Designing a minibinder for subunit F of the fission yeast V-type proton ATPase

The target was V-type proton ATPase subunit F from Schizosaccharomyces pombe: MSSQSYRERTLVSVIGDDDTVTGMLLAGTGQVNENGDKNFFIITQKTTDEQIAEAFDDYTTKRKDIAIVLINQFAAERIRDRIENHVQAFPAVLEIPSKDDPYDPEKDSILRRVRKIIGE

The starting design was a helical minibinder of 94 residues: SERMRELKKARRELVELLRSLQDNEKIVKKTVGAAAAHEQEGKEGGDKKLENDARVAKGHLENLVKRLQRAIAWIRSLIAEIDRQMAEVARANS

In silico complex, binder last:
Amino acid sequence: MSSQSYRERTLVSVIGDDDTVTGMLLAGTGQVNENGDKNFFIITQKTTDEQIAEAFDDYTTKRKDIAIVLINQFAAERIRDRIENHVQAFPAVLEIPSKDDPYDPEKDSILRRVRKIIGE
Amino acid sequence: SERMRELKKARRELVELLRSLQDNEKIVKKTVGAAAAHEQEGKEGGDKKLENDARVAKGHLENLVKRLQRAIAWIRSLIAEIDRQMAEVARANS
Repeated sequence: MSSQSYRERTLVSVIGDDDTVTGMLLAGTGQVNENGDKNFFIITQKTTDEQIAEAFDDYTTKRKDIAIVLINQFAAERIRDRIENHVQAFPAVLEIPSKDDPYDPEKDSILRRVRKIIGE
Repeated sequence: SERMRELKKARRELVELLRSLQDNEKIVKKTVGAAAAHEQEGKEGGDKKLENDARVAKGHLENLVKRLQRAIAWIRSLIAEIDRQMAEVARANS
């Protein structure tokens, strides 16, 4: 029994800069489980690409209770290969803008996946 | 036929993606409601930071709902087109 039904994936996780994560926590996405594990990750100037990738892998592969990973598009670009290799339907990876980096629909992973399926 | 197998594979992948996006739309809509409630709480309590941060998060989540709805509609139209092509292939092979 690898993955449970969609019902067991209820959380929305967030990977992004301080403003993005803070705003999404105030929108009610944040959770700290009984072991102290956070479902959000704040990127700072010291954060490496590998640290972002580790958080992404944790939320998409290790944890089984996350339905959606929201990620600033600038951060998605830093780990684009990991996002493109994530072919599972759940959790969904949804890219969002940051204050300083507006959203570029041409980079959106969902739209790219549809285009790939139809051969565009 | 090879064409039929390609159409069936694409259809299956699109149906799986469609169902995933529909489930995600439901979750994001609930989160919009929570953000709206926190925005109102900030407004009523005079907490401008809470009000503003919740409003910004709500806006992003609402935009995401619209993007999901557009993708869902597009995928449905692609599945319908695939079904038409599969019918044409089946007739051509009969």

Let's begin with the site, which was largely hydrophobic. At one end lay a target helix carrying G23, M24, L26 and A27. Target strands supplied I68 and L94 in the middle, and another target helix presented I110, V114, I117 and I118 at the far end. The binder laid two helices across this surface.

Every structure and outcome here came from a model that predicts structures, and none was tested experimentally. Each mutant was made from, and compared with, the best design so far, which I'll call the template.

The first mutant carried D23→N, in the binder's first helix, where the aspartate rested against target Y6. The substitution was predicted to be neutral, and the template stayed. The asparagine lay against target F90 instead, so the negative charge apparently mattered little.

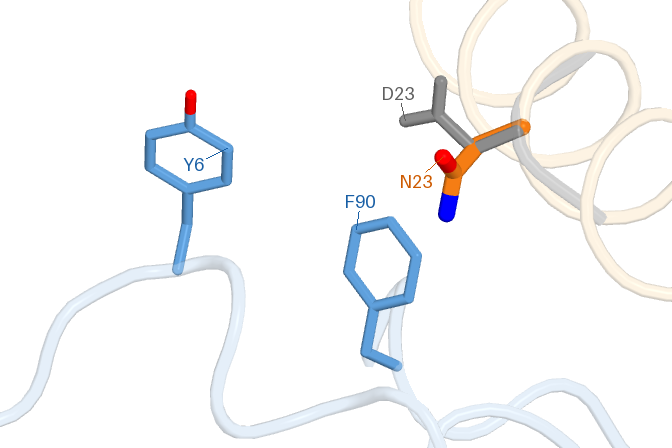
Binder D23→N near target Y6 and F90, with the old side chain in gray, the new one in orange and target residues in blue. Only one of the repeated predictions is pictured each time, with dashes for its possible hydrogen bonds; the text goes by what most predictions agree on, which may be fewer bonds.

Next came E13→V with L61→I. The glutamate had touched target I117, and the leucine, on the second helix, target M24. This mutant ranked far worse, and it could not be placed reliably on the target. Both new side chains branch close to the backbone, which helices tend to dislike, but neither was tested alone.

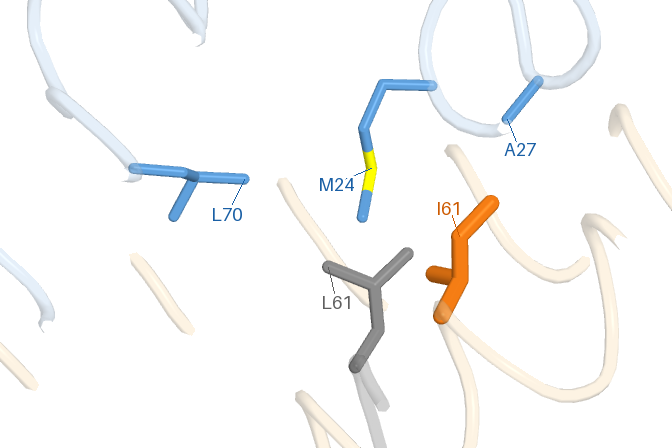
Binder L61→I with target M24, A27 and L70.

N24→L replaced a first-helix asparagine that sat against target I68. The modelled interface deteriorated sharply, leaving no dependable arrangement to inspect. Although leucine suits hydrophobic surroundings, it may have been too bulky for this spot.

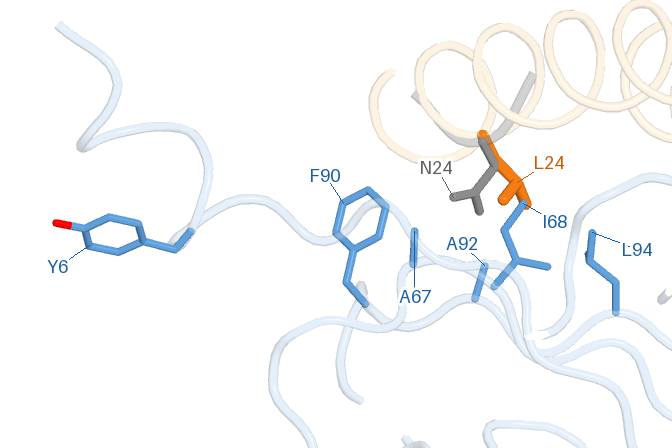
Binder N24→L among target residues including I68, F90, A92 and L94.

S20→M, D23→L and A35→V came together, all in the first helix. The serine had hydrogen-bonded to the backbone of target A89, while the aspartate met target Y6 and the alanine target A27. The combination ranked worse, and its position on the target was uncertain. Losing the serine's hydrogen bond was one possible cause.

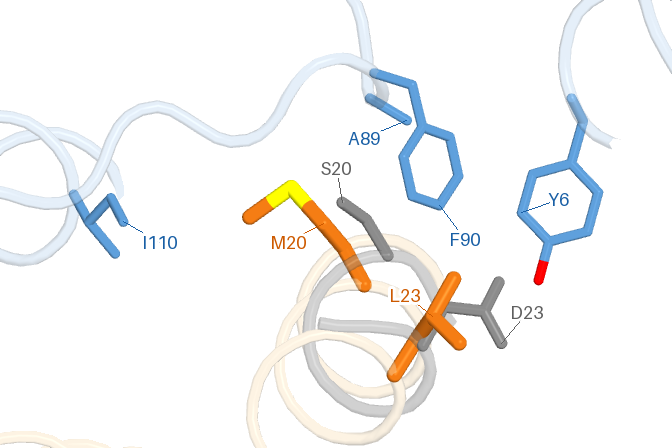
Binder D23→L and S20→M with target Y6, A89, F90 and I110.

L14→I and D23→F altered first-helix residues that leaned on target I117 and Y6, respectively. The pair was predicted to be strongly deleterious. With no trustworthy complex, I can't say whether the reshaped side chain at 14 or the large ring at 23 was responsible.

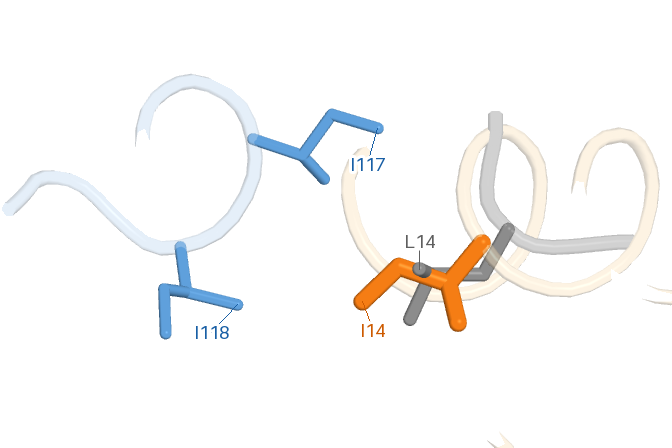
Binder L14→I beside target I117 and I118.

Another mutant combined L17→R, L21→M and L68→F. Binder L17 had lain along target R113 and binder L21 against target I110, while binder L68 only grazed target L94 and I110. The result ranked far worse and had no settled placement, so the starting design remained the template. An arginine facing target R113 could have been repelled, though the other substitutions might also have disturbed the fit.

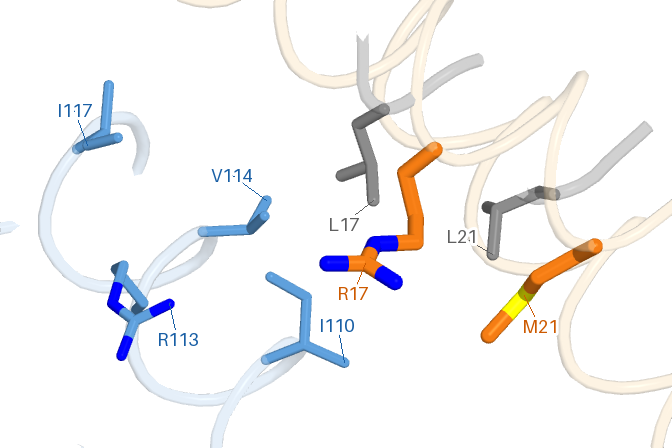
Binder L17→R and L21→M with target I110, R113, V114 and I117.

D23→E lengthened the acidic side chain next to target Y6. It was predicted to be harmless, without displacing the template. Like asparagine, glutamate contacted target F90, again suggesting some freedom at this position.

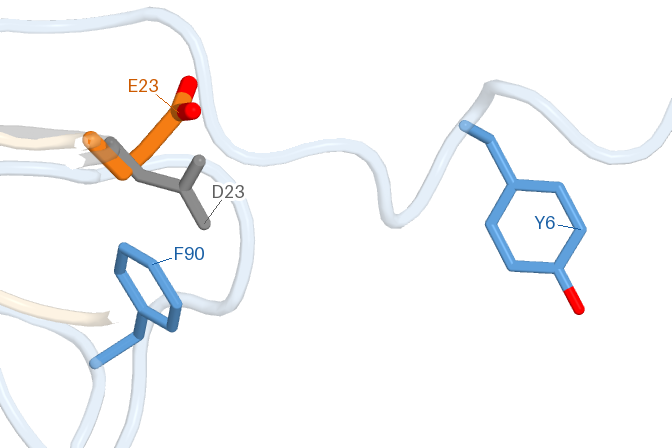
Binder D23→E with target Y6 and F90.

Now consider A35→L, V56→W and H60→V. The alanine had touched target A27. On the second helix, the valine had no consistent partner, and the histidine met target M24. The modelled interface improved greatly, and this mutant became the template. Binder L35 covered target L26 as well as A27, binder W56 reached target T20, S98 and K99, and binder V60 nestled against target M24, I96 and P97. Broader nonpolar packing at this end of the site probably helped, but no single substitution could claim the credit.

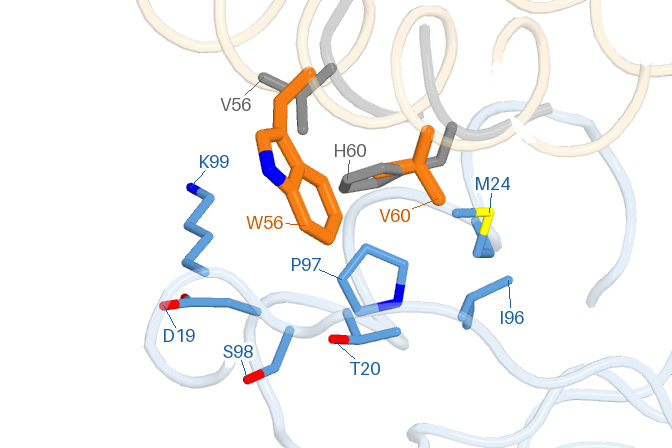
Binder H60→V and V56→W with target residues including T20, M24, I96, P97, S98 and K99.

On that template came E13→I, D53→E and R67→V. Binder E13 adjoined target I117, and binder D53 brushed target T22, G23, L26 and K99. Binder R67, on the second helix, hydrogen-bonded to the backbone of target E95, lay against and hydrogen-bonded to target Y103, and formed a salt bridge with target D108. The set was predicted to be very harmful, and no reliable complex emerged. The arginine's polar network was a tempting explanation, but the other substitutions were equally suspect.

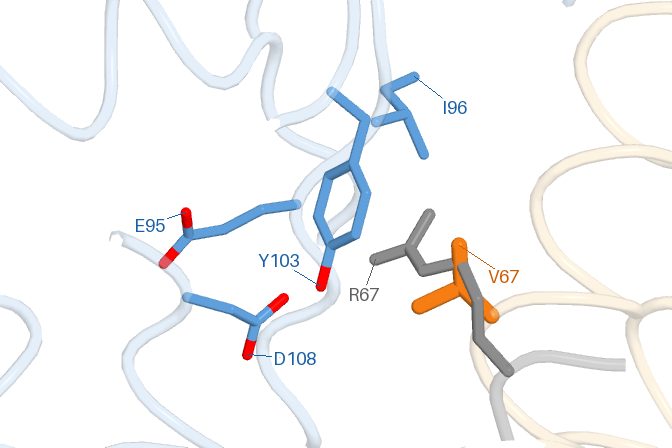
Binder R67→V with target E95, I96, Y103 and D108.

L64→F and W74→N changed second-helix residues, the leucine touching target L94 and the tryptophan covering target L111 and V114. Here the modelled interface deteriorated severely, and the binder's position became unclear. Phenylalanine may have crowded the target strand, or asparagine, polar and a poor helix former, may have suited its surroundings badly.

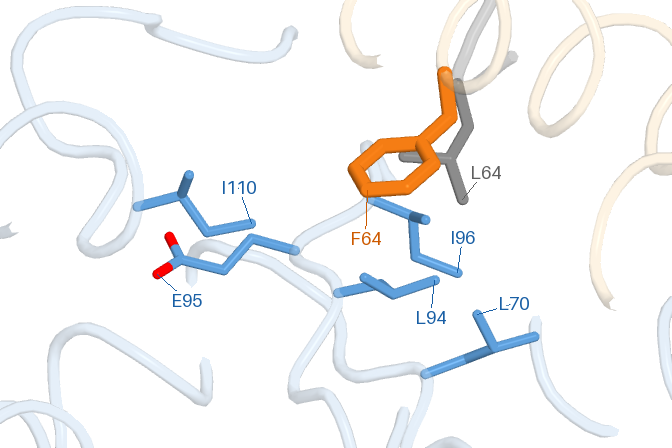
Binder L64→F with target L70, L94, E95, I96 and I110.

The next mutant carried A10→L, E16→W and A57→S. Binder A10 and E16 made only glancing contact with target I117 and A89, respectively, whereas binder A57 sat against target G23 and M24. It ranked about level and was not kept. The leucine reached target I117, the tryptophan met target Q88 and A89, and the serine added a hydrogen bond to the backbone of target G23. Contacts lost elsewhere may have offset these gains.

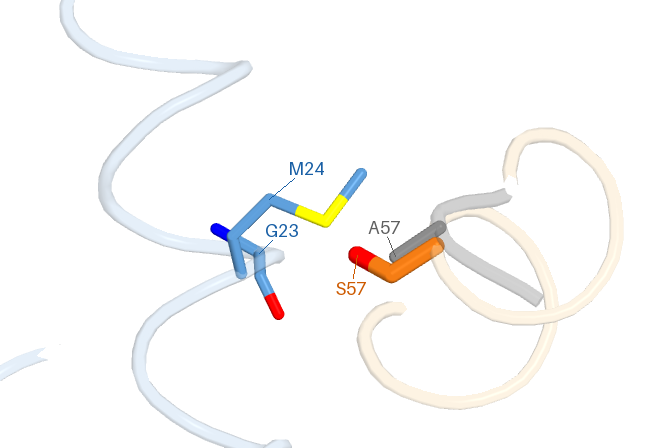
Binder A57→S against target G23 and M24.

E16→M and L78→W replaced the glutamate skimming target A89 and a second-helix leucine resting on target I118. Together they were predicted to be neutral, leaving the template unchanged. Methionine found no lasting partner and tryptophan still met target I118, so the extra bulk seemed to offer little.

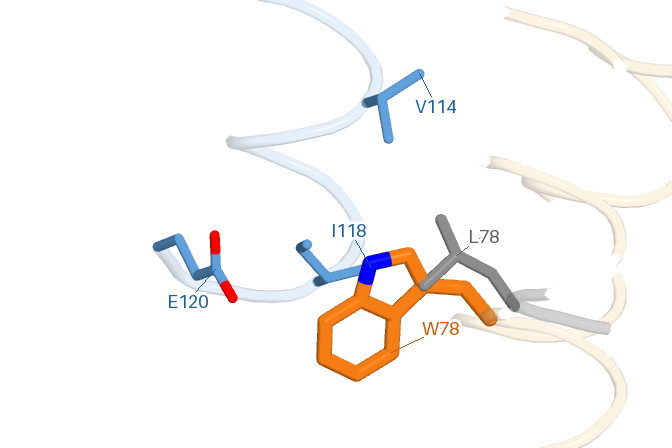
Binder L78→W near target V114, I118 and E120.

Then N24→V was paired with W74→L, changing the asparagine beside target I68 and the tryptophan over target L111 and V114. The ranking hardly moved, and neither was carried forward. Valine contacted target I68, A92 and L94, while leucine only just reached the tryptophan's former partners. Either both substitutions were tolerated, or a gain at one balanced a loss at the other.

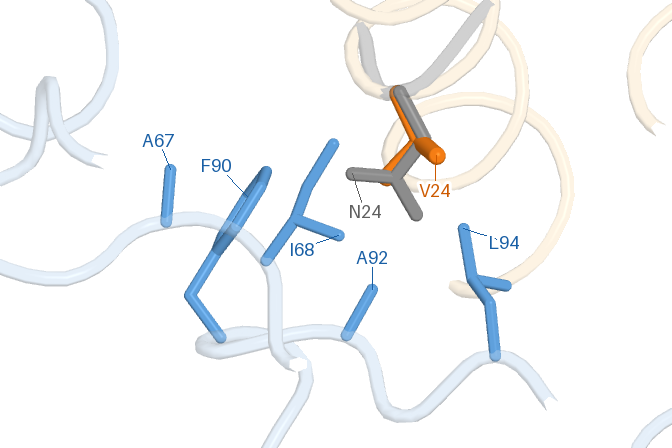
Binder N24→V with target A67, I68, F90, A92 and L94.

A10→M and R67→V involved the alanine at the fringe of target I117 and the arginine linked to target E95, Y103 and D108. This pair was predicted to be harmless, and the template stood. Methionine lay against target I117 and I118, and valine retained only a contact with target Y103. The polar network thus looked dispensable, unless the methionine compensated. That shifted suspicion for the earlier R67→V mutant toward E13→I or D53→E.

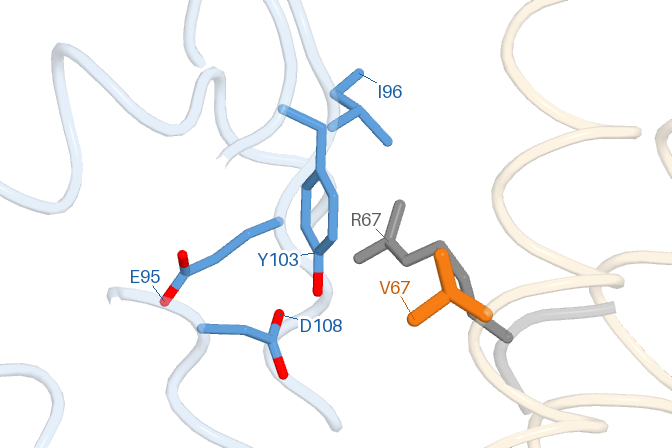
Binder R67→V beside target E95, I96, Y103 and D108.

D23→V came with L50→V. In this template the aspartate lightly touched target F90, and the leucine, on the second helix, pressed on target L26. The modelled interface neither improved nor deteriorated appreciably, so the template was retained. Binder V23 made fuller contact with target F90 while binder V50 nearly lost target L26, perhaps an even trade.

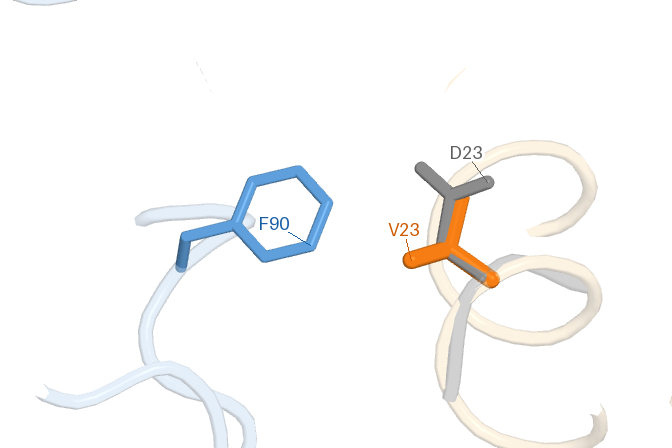
Binder D23→V next to target F90.

N24→S, on its own, shortened the side chain facing target I68. It was predicted to be strongly beneficial and gave a new template. Serine still touched target I68, while binder S20 now settled against target A89 and F90, and binder L68 against target L94. A smaller residue probably let the neighboring helical surface seat more closely. That reading fit the poor result with leucine on the starting design, and the level result with valine in a paired mutant.

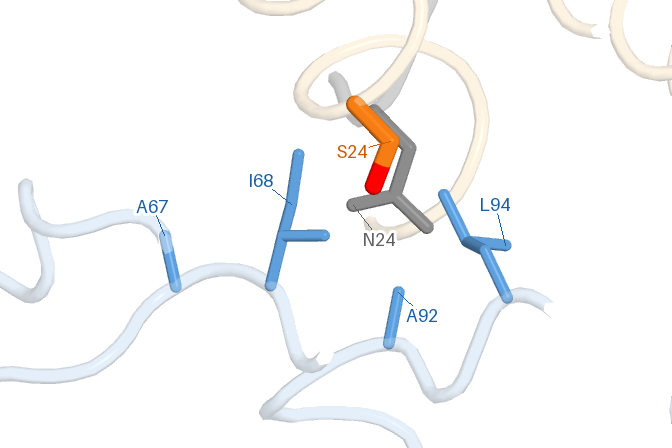
Binder N24→S with target A67, I68, A92 and L94.

R19→A and H38→K followed, both in the first helix. The arginine had grazed target F90, and the histidine had hydrogen-bonded to the backbone of target L26. This mutant ranked slightly better and became the template. The new residues made only faint contact with the same partners, and the hydrogen bond was gone, so the contacts did not explain the small gain.

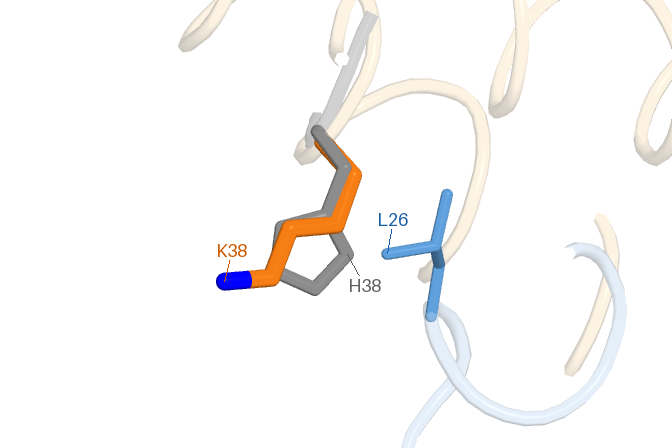
Binder H38→K near target L26.

W56→F put a smaller ring where tryptophan spanned target T20, S98 and K99. The substitution was predicted to be neutral, and tryptophan stayed. Phenylalanine held only the contact with target K99, suggesting that tryptophan's full reach was unnecessary.

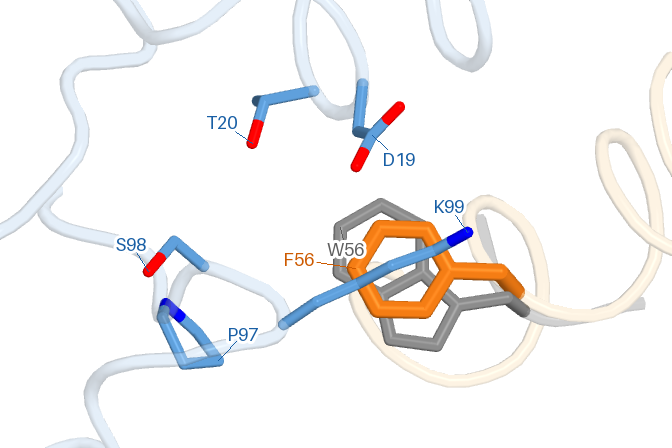
Binder W56→F with target D19, T20, P97, S98 and K99.

A34→M enlarged a first-helix alanine lying against target A27. It ranked much the same as the template and was not adopted. Methionine touched that same residue, so its added length apparently found nothing more to do.

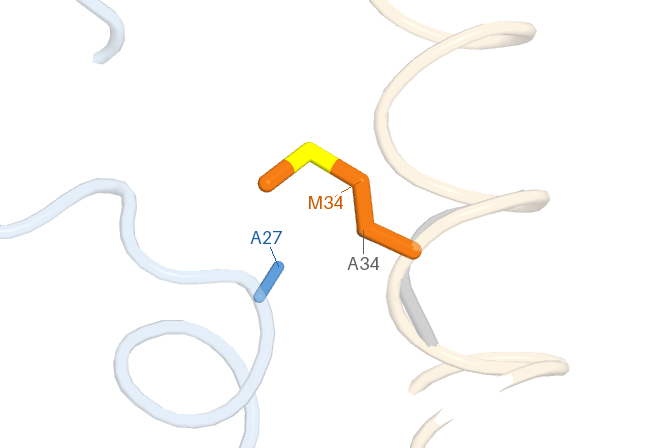
Binder A34→M beside target A27.

The best design overall therefore carried R19→A, N24→S, A35→L, H38→K, V56→W and H60→V. It ranked far better than the start, and its interface was predicted with confidence.

Its sequence was: SERMRELKKARRELVELLASLQDSEKIVKKTVGALAAKEQEGKEGGDKKLENDARWAKGVLENLVKRLQRAIAWIRSLIAEIDRQMAEVARANS

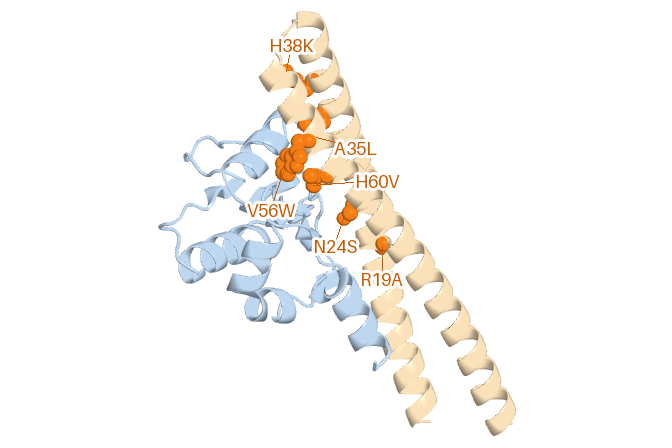
The whole final complex, with the target in pale blue, the binder in pale orange and side chains that differ from the start as orange spheres.

So what did this target want from a binder? The predictions favored hydrophobic coverage along the site, with a small residue in the middle. The clearest single lesson was serine at binder position 24, facing target I68. At one end, the predictions favored a group of binder residues: leucine at 35 over target L26 and A27, valine at 60 against target M24, I96 and P97, and an aromatic ring at 56, either tryptophan or phenylalanine, beside target K99.

Much of the remaining modelled interface rested on nonpolar side chains. Binder L61 met target M24, binder L64 and L68 met target L94, and binder L14, L17, L21, W74, I75 and L78 lined the target helix from I110 to I118. Binder S20 and R67 supplied hydrogen bonds, although the arginine was replaceable in one pairing.

The predictions argued most directly against leucine at binder position 24. They also disfavored combinations that put valine or isoleucine at 13, replaced S20, or altered the leucines at 14, 17, 21, 61, 64 and 68, though individual blame remained uncertain. Larger side chains at binder positions 10, 16, 34 and 78 brought no predicted advantage in the mutants tried, even when they added contacts.